Biochemist: How does a small protein cover exposed strands and greasy side chains while satisfying the charges around them? Our target is the RNase H-like domain-containing protein, reverse transcriptase/retrotransposon-derived, of Hermetia illucens.

Target: MLHGWKKSVSEIHLLRALTISRYVFDSPHQVEKQLHICADASPKAYGSVAYIRSRNLDENIRISFLYAKSRLAPIRDKRITLPKMELCADLEAARMRCYLVEKLRVKFDSIYLWTDSKITLYWIRSSKFQKDVFVYNRVQEIQ

Starting 85-residue binder: GEKFKFVFPDENAQAMYDLFKDYFKKTADLVEKLDDKSEEELQKLFDSLDDQGFAIFLQNVKENDDLTEEEFIESLRKKIDKLLS

Computed backbone of the complex, before any changes:
């Protein structure tokens, strides 16, 4: 079954709301703007994507693609584990948040960073000292 | 500054996240198939695909639900070849 580009029920909802333009700041009729940044990684690369969720006066919701960035894994550290790559993606998302807020000069009502990595989320939320320097340094910058 | 918070995706964020994961996997697979390129060349290629590659992916998903993975990769490869020419 060809499935790579076929719609699912969840993707159908997103596609109906999705605006492809990365520069769509709708007219003054927008009553709420949220910045969303999603992070992900694979064994060879990591990256993040930013989108704006806006709500208009008529309560219609728009999802607008804003920006995406991908990086190759550090080849010199060729034994970096997948959770560590996911943490790199989370750090890129944190840096992207700062960059976009400063560059766009748009007031967002809320900003959300997303990861589906329970391990990196635990590290980021933990008050415990992380013995691994790679993890410690990146968590400190995110926190 | 303010600390950043990471939260589990809600329904809309999960859908965008799943699309990004699919795009990201496909582009990483494409880069792996370019085994005649140096690390520097692969990084430049990845940088040139940046937000343009994801925009192409989203457009294909939105406009053509019968596009196969191979057809999407071929579309990206043609874009890459044009950029490198």
């Amino acid at each position: 079954m060809l499935h790579g580009w076929k719609k699912s029920v969840s993707e159908i909802h997103l596609l109906r709301a999705l605006t492809i333009s990365r520069y769509v700041f709708d007219s003054p009729h927008q009553v709420e703007k949220q910045l969303h940044i999603c992070a992900d990684a694979s064994p060879k690369a990591y990256g993040s994507v930013a989108y704006i969720r806006s709500r208009n006066l008529d309560e219609n919701i728009r999802i607008s693609f804003l920006y995406a960035k991908s990086r190759l894994a550090p080849i010199r550290d060729k034994r970096i584990t997948l959770p560590k790559m996911e943490l790199c993606a989370d750090l890129e998302a944190a840096r992207m948040r700062c960059y976009l807020v400063e560059k766009l000069r748009v007031k967002f009502d809320s900003i959300y960073l997303w990861t589906d990595s329970k391990i990196t989320l635990y590290w980021i939320r933990s008050s415990k000292f992380q013995k691994d320097v790679f993890v410690y340094n990146r968590v400190q910058e995110i926190q | 500054g303010e600390k950043f918070k990471f939260v589990f995706p809600d329904e809309n964020a999960q859908a965008m996240y799943d699309l990004f994961k699919d795009y990201f996997k496909k582009t990483a697979d494409l880069v792996e198939k370019l085994d005649d390129k140096s690390e520097e060349e692969l990084q430049k290629l990845f940088d040139s695909l940046d937000d343009q590659g994801f925009a192409i992916f989203l457009q294909n998903v939105k406009e053509n639900d019968d596009l196969t993975e191979e057809e999407f990769i071929e579309s990206l490869r043609k874009k890459i070849d044009k950029l490198l020419s």

Structural biologist: This binder offers a strand and helices for the job. All structures and outcomes here are computed, not measured. Each mutant is compared with the parent, the best design so far.

Biochemist: Would F4Y, Y17K and F57K make it hold more firmly?

Structural biologist: Less firmly, by prediction, and no reliable pose emerges. The parent's Phe4 touches target Leu113, Phe57 meets target Trp5, and helical Tyr17 hydrogen-bonds to target Ala39 and Asp116. Any of these aromatic contacts could be missed.

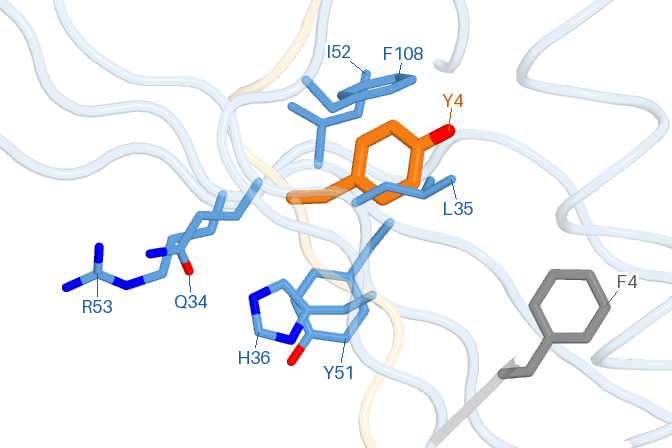
F4Y, overlaid on the parent's pose near target His36 and Tyr51, with old side chains gray, new orange and target residues blue. Each close-up shows one of several predicted models, with close polar atoms joined by dashes; some don't hold up in repeat predictions, and the text doesn't count them.

Biochemist: Which binds more tightly, the parent or a mutant with E32M and L67N?

Structural biologist: The parent, in the prediction. Methionine cannot keep helical Glu32's salt bridge to target Lys44, while loop residue Leu67 only grazes the target. The mutant's pose is uncertain, so blaming the charge is an inference.

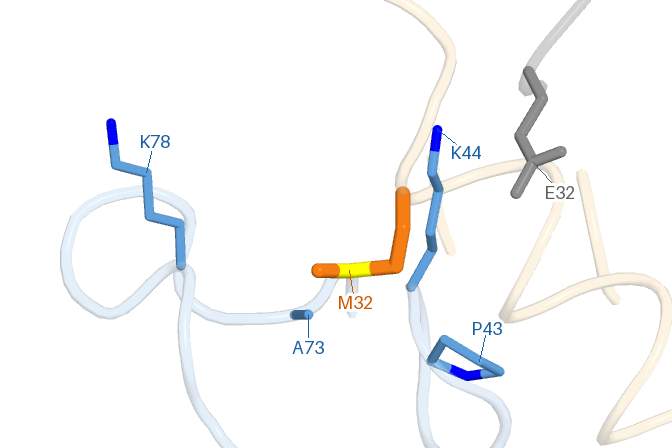
E32M, overlaid on the parent's pose near target Lys44.

Biochemist: Which way do V7G, F8Y and A28G shift affinity?

Structural biologist: Sharply upward, as modelled, giving a new parent. Gly7 gives up valine's contact with target Trp114 but pairs its backbone with Thr115 as well as Leu113. The pose shifts, and binder Lys5 pairs with target Ile111 and Leu113. Tyr8 moves to target Asp116; Gly28 makes little contact. Better strand pairing is a plausible cause.

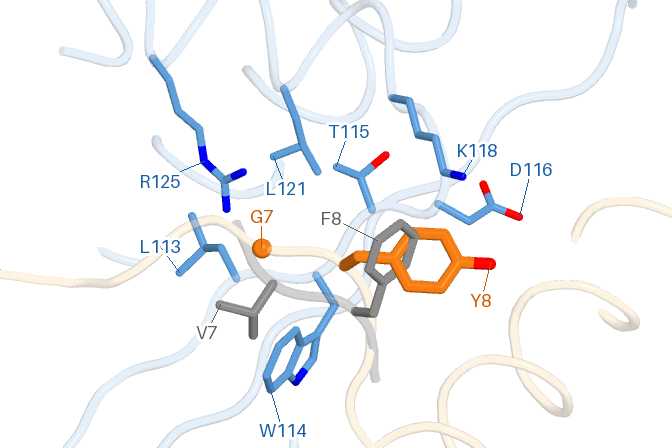
V7G and F8Y beside target Leu113, Thr115 and Asp116.

Biochemist: Should E39Q with D50N bind worse?

Structural biologist: Yes, it is predicted to. Both remove negative charge from the second helix. Asn50 loses aspartate's hydrogen bond to the backbone of target Ser70, and residue 39 slides from target Leu72 to Ile75 as the pose shifts.

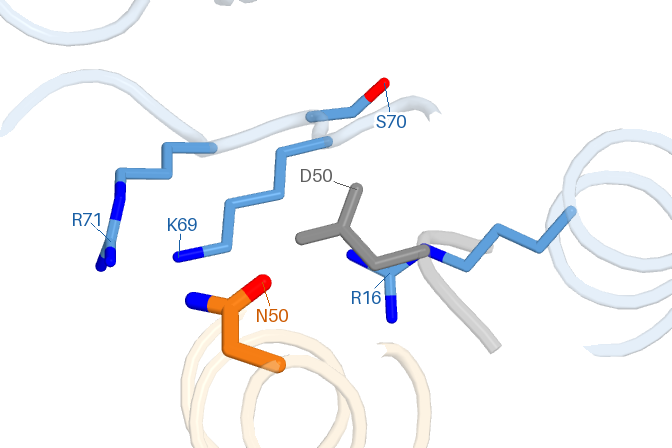
D50N near target Lys69 and Ser70, with the old binder overlaid on the new pose.

Biochemist: Good or bad for binding: P9F, F20M and Q43L?

Structural biologist: Very bad, by prediction, with no trustworthy pose. Helical Phe20 lies against target Cys38 and Val49, where flexible methionine may fit less well. Pro9 and Gln43 hardly touch the target, though losing proline could loosen its loop.

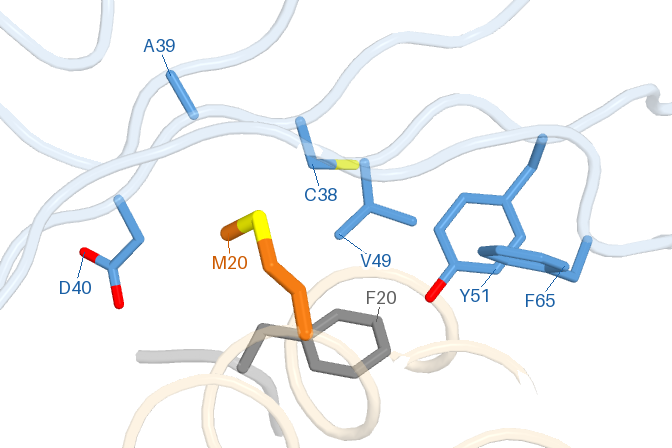
F20M near target Cys38 and Val49.

Biochemist: Does V31R with F54Y retain less affinity?

Structural biologist: Predicted affinity is about the same, so the parent stays. Longer Arg31 adds hydrogen bonds to the target backbone at Lys44 and Ala73, while residue 54 trades target Ile12 and Arg16 for Phe65. Extra bonds need not pay.

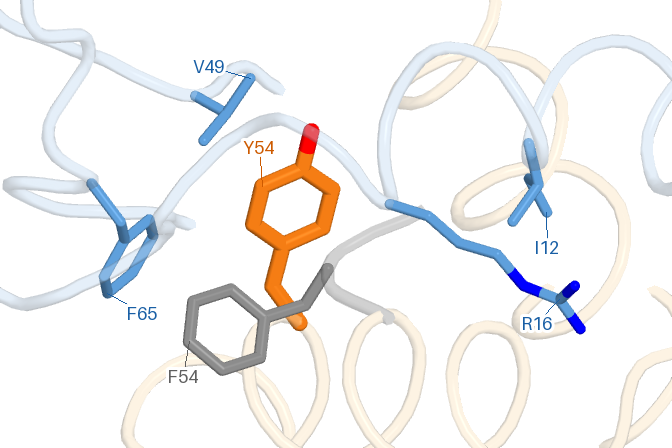
F54Y near target Ile12, Arg16 and Phe65.

Biochemist: Would F57L, L67I and E69V tighten the hold?

Structural biologist: The modelled hold hardly changes, and none is kept. Leu57 retains only target Phe65 from a broader patch, Ile67 makes no lasting contact, and Val69 loses the salt bridge to target Arg53. Those contacts appear dispensable here.

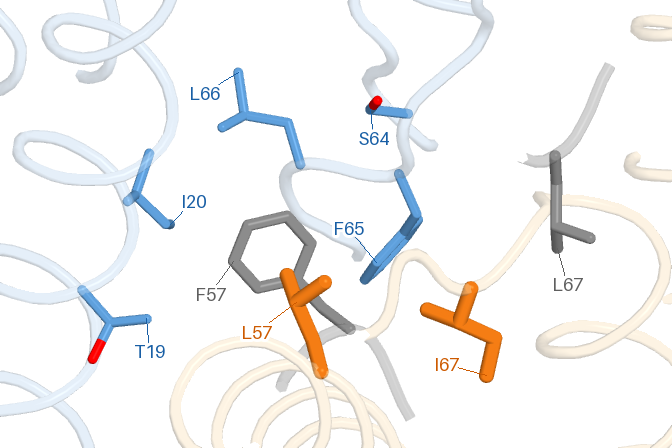
F57L and L67I, with target Ile20, Phe65 and Leu66.

Biochemist: Which is tighter, the parent or K5P, Y8S and F46E together?

Structural biologist: The parent is expected to be. Proline has no backbone NH, and strand position 5 loses its pairing with target Ile111. Ser8 hydrogen-bonds to target Lys118, and Glu46 to the backbone of Arg71 and Leu72, apparently without compensating.

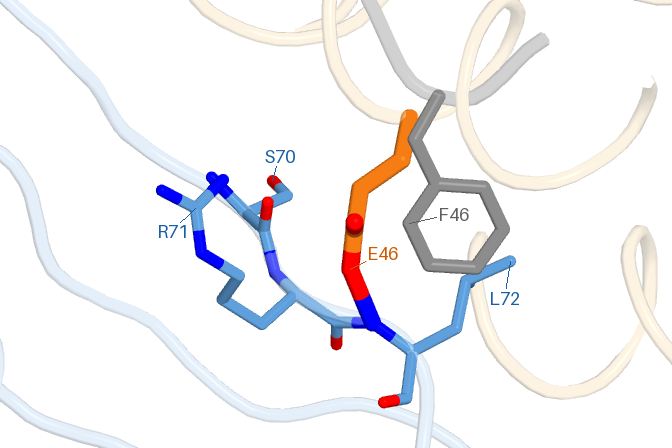
F46E near target Ser70, Arg71 and Leu72, with the old binder overlaid on the new pose.

Biochemist: Where do F6M and E39M send affinity?

Structural biologist: Steeply down, in the prediction. The parent's Phe6 nestles among target Leu113, Leu121 and Ile124, and Glu39 touches Leu72. Without a dependable mutant pose, I cannot say which replacement hurts.

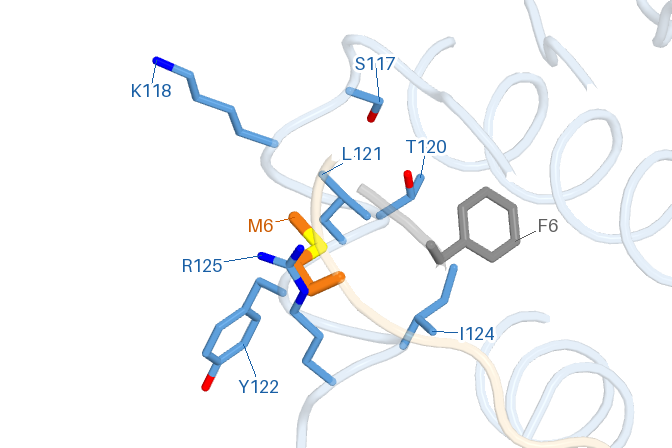
F6M, overlaid on the parent's pose near target Leu121 and Ile124.

Biochemist: Should F6I with F54V bind worse?

Structural biologist: No, better by prediction, and both carry forward. Ile6 touches less than phenylalanine, keeping target Leu113 and a backbone bond to Arg125, but binder Lys3 now pairs with target Asp109 and Ile111. Val54 meets target Arg16 and Phe65. Isoleucine's preference for strands may help extend the pairing.

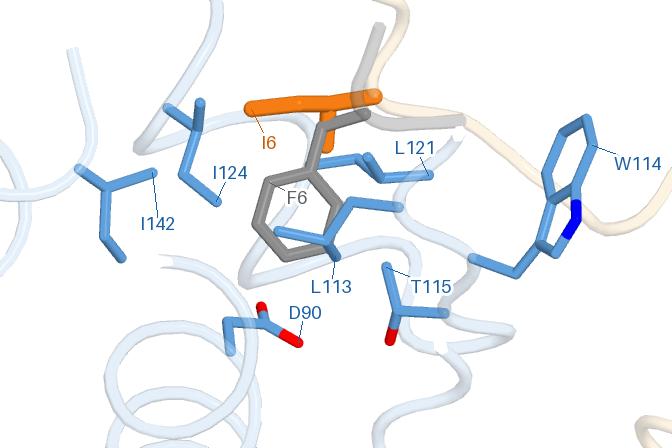
F6I near target Leu113, Leu121 and Ile124.

Biochemist: Are E2A, Y8K and D65A good or bad?

Structural biologist: Good, as computed, so this becomes the parent. Ala2 adds target Phe108 to its Ile111 contact, plausibly suiting that greasy spot better than glutamate. Yet Lys8 sits near the like charge of target Lys118, and Ala65 swaps a salt bridge with target Arg62 for a backbone bond. The contacts explain the gain only partly.

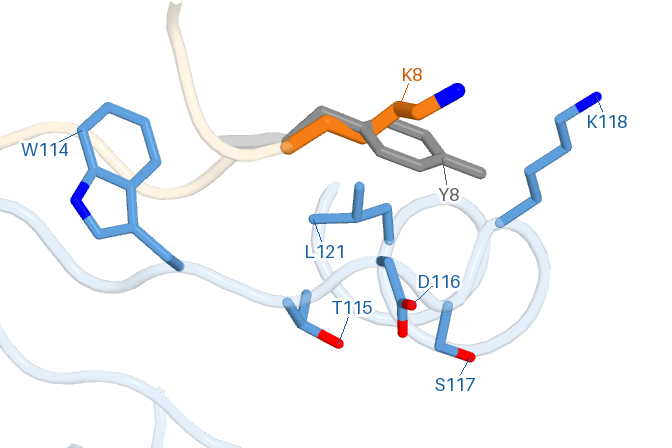
Y8K near target Lys118 and Leu121.

Biochemist: Does a mutant with F4I, N12D and V61N retain less affinity?

Structural biologist: Much less, the model says. Smaller Ile4 no longer reaches target Leu113, Asp12 loses asparagine's contact with target Arg53, and Asn61 sits clear. The pose shifts and binder Lys3 unpairs from target Asp109, suggesting a loosened strand.

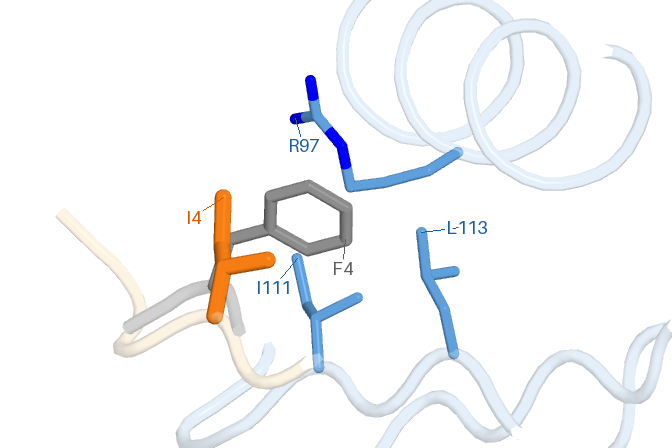
F4I beside target Arg97, Ile111 and Leu113.

Biochemist: Would E39F and K44W give a firmer grip?

Structural biologist: A far weaker one is predicted. Phe39 still touches target Leu72, while the binder's Trp44 finds no steady partner. The pose shifts, and binder Lys21 loses its salt bridge to target Asp40. These helical sites may be too exposed for large rings.

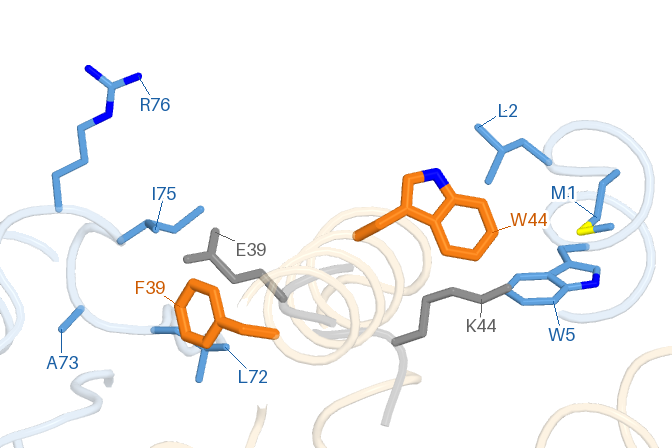
E39F and K44W, with target Trp5, Leu72 and Arg76.

Biochemist: Which binds tighter, the parent or K3Q, G7K and E69L combined?

Structural biologist: The parent, by a wide predicted margin. Positions 3 and 7 both lose their backbone pairing in a shifted pose, and Leu69 loses the bridge to target Arg53. Since the E69V mutant tolerated losing that bridge, I suspect the strand.

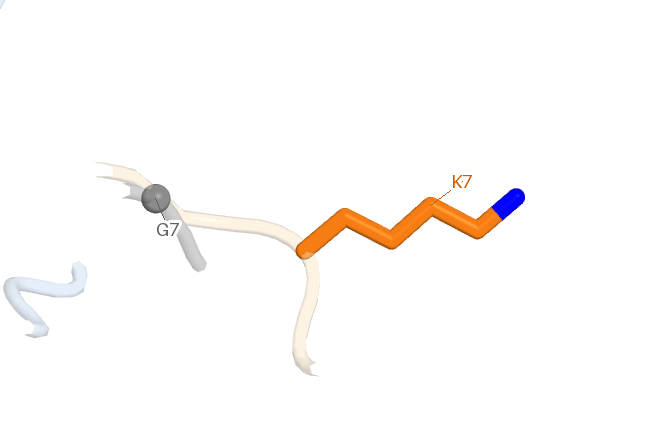
G7K, with the old binder overlaid on the new pose and no target residue near enough to draw.

Biochemist: Which way does affinity move with V54N and L67A?

Structural biologist: Upward, by prediction, and both join the parent. Where Val54 touched target Leu66, Asn54 meets His13 and Tyr67 and hydrogen-bonds to the backbone of Ala68. Ala67 remains peripheral. An amide satisfying exposed backbone is the likelier explanation, though it is not isolated.

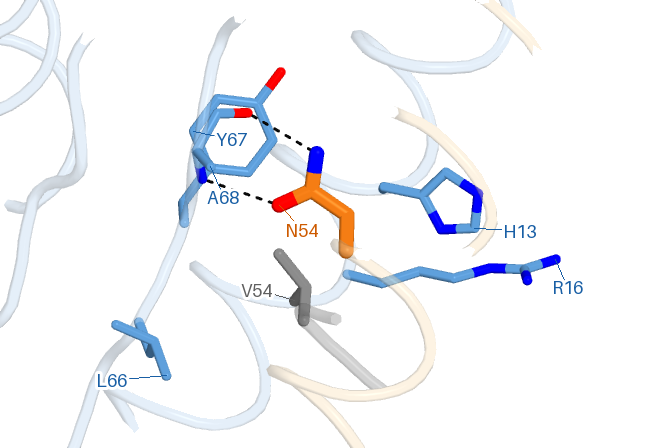
V54N near target His13, Tyr67 and Ala68.

Biochemist: Should K8L with F57I bind worse?

Structural biologist: Yes, much worse in the model, although Leu8 removes the like-charge pairing with target Lys118. Ile57 loses phenylalanine's contact with target Ala68, as does binder Asn54. Beta-branched isoleucine may suit this helix poorly, given that the earlier leucine mutant held up.

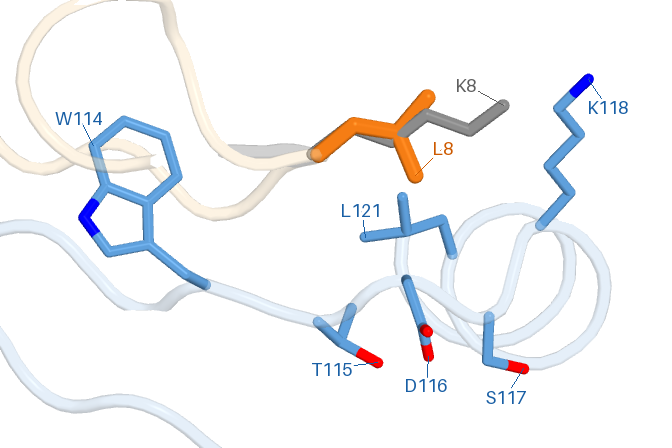
K8L near target Asp116, Lys118 and Leu121.

Biochemist: Good or bad: E11K, V61N and I73L?

Structural biologist: Neither, by prediction, so the parent stands. Positions 11 and 73 stay off the target. Asn61 keeps valine's contacts and adds a hydrogen bond to the backbone of target Phe65, while binder Phe20 loses some packing. V61N is evidently not always harmful.

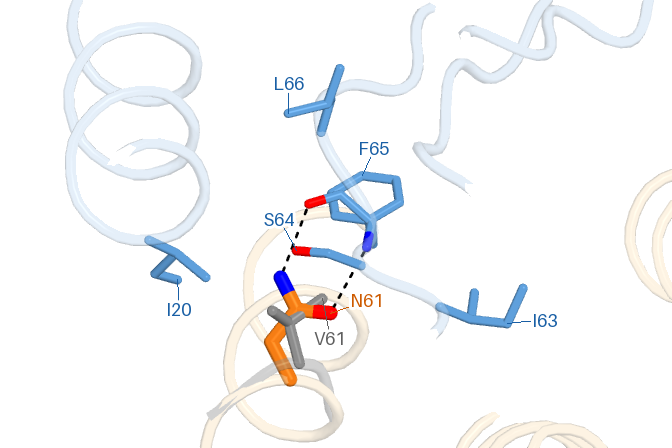
V61N near target Ser64 and Phe65.

Biochemist: Which design is best overall?

Structural biologist: The one carrying E2A, F6I, V7G, F8K, A28G, F54N, D65A and L67A. It is predicted to bind far better than the start, with a confidently modelled interface.

Its sequence: GAKFKIGKPDENAQAMYDLFKDYFKKTGDLVEKLDDKSEEELQKLFDSLDDQGNAIFLQNVKENADATEEEFIESLRKKIDKLLS

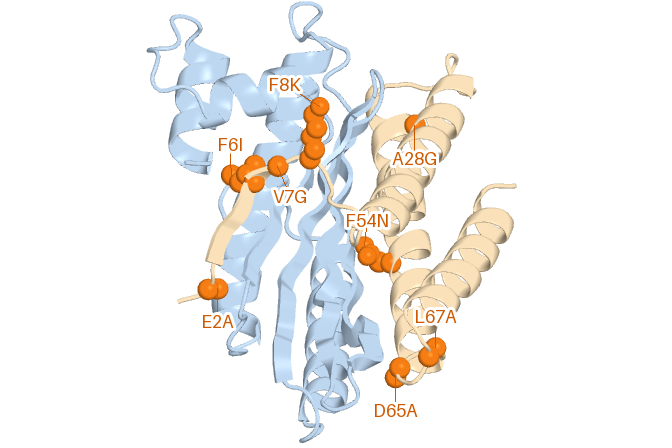
The final complex, target pale blue and binder pale orange, with side chains changed from the start as orange spheres.

Biochemist: What does this target want from a binder?

Structural biologist: The predictions favor a strand whose positions 3, 5 and 7 pair with the target backbone from Asp109 to Thr115, with small Ala2, aromatic Phe4, branched Ile6 and Gly7. On the binder's first helix, they favor Tyr17 bonding to target Asp116, Phe20 and Phe24 covering Val49, and Lys21 bridging Asp40 and Asp116. On the second, they favor Phe46 against target Leu72, Phe57 against Leu66, and polar Asp50 and Asn54 bonding to the backbone of Ser70 and Ala68.

They discourage proline at binder position 5, lysine at 7, replacing Phe4, Tyr17 or Phe20, and giving up the acids at 32, 39 and 50. Every replacement came with others, so each single-position preference remains an inference.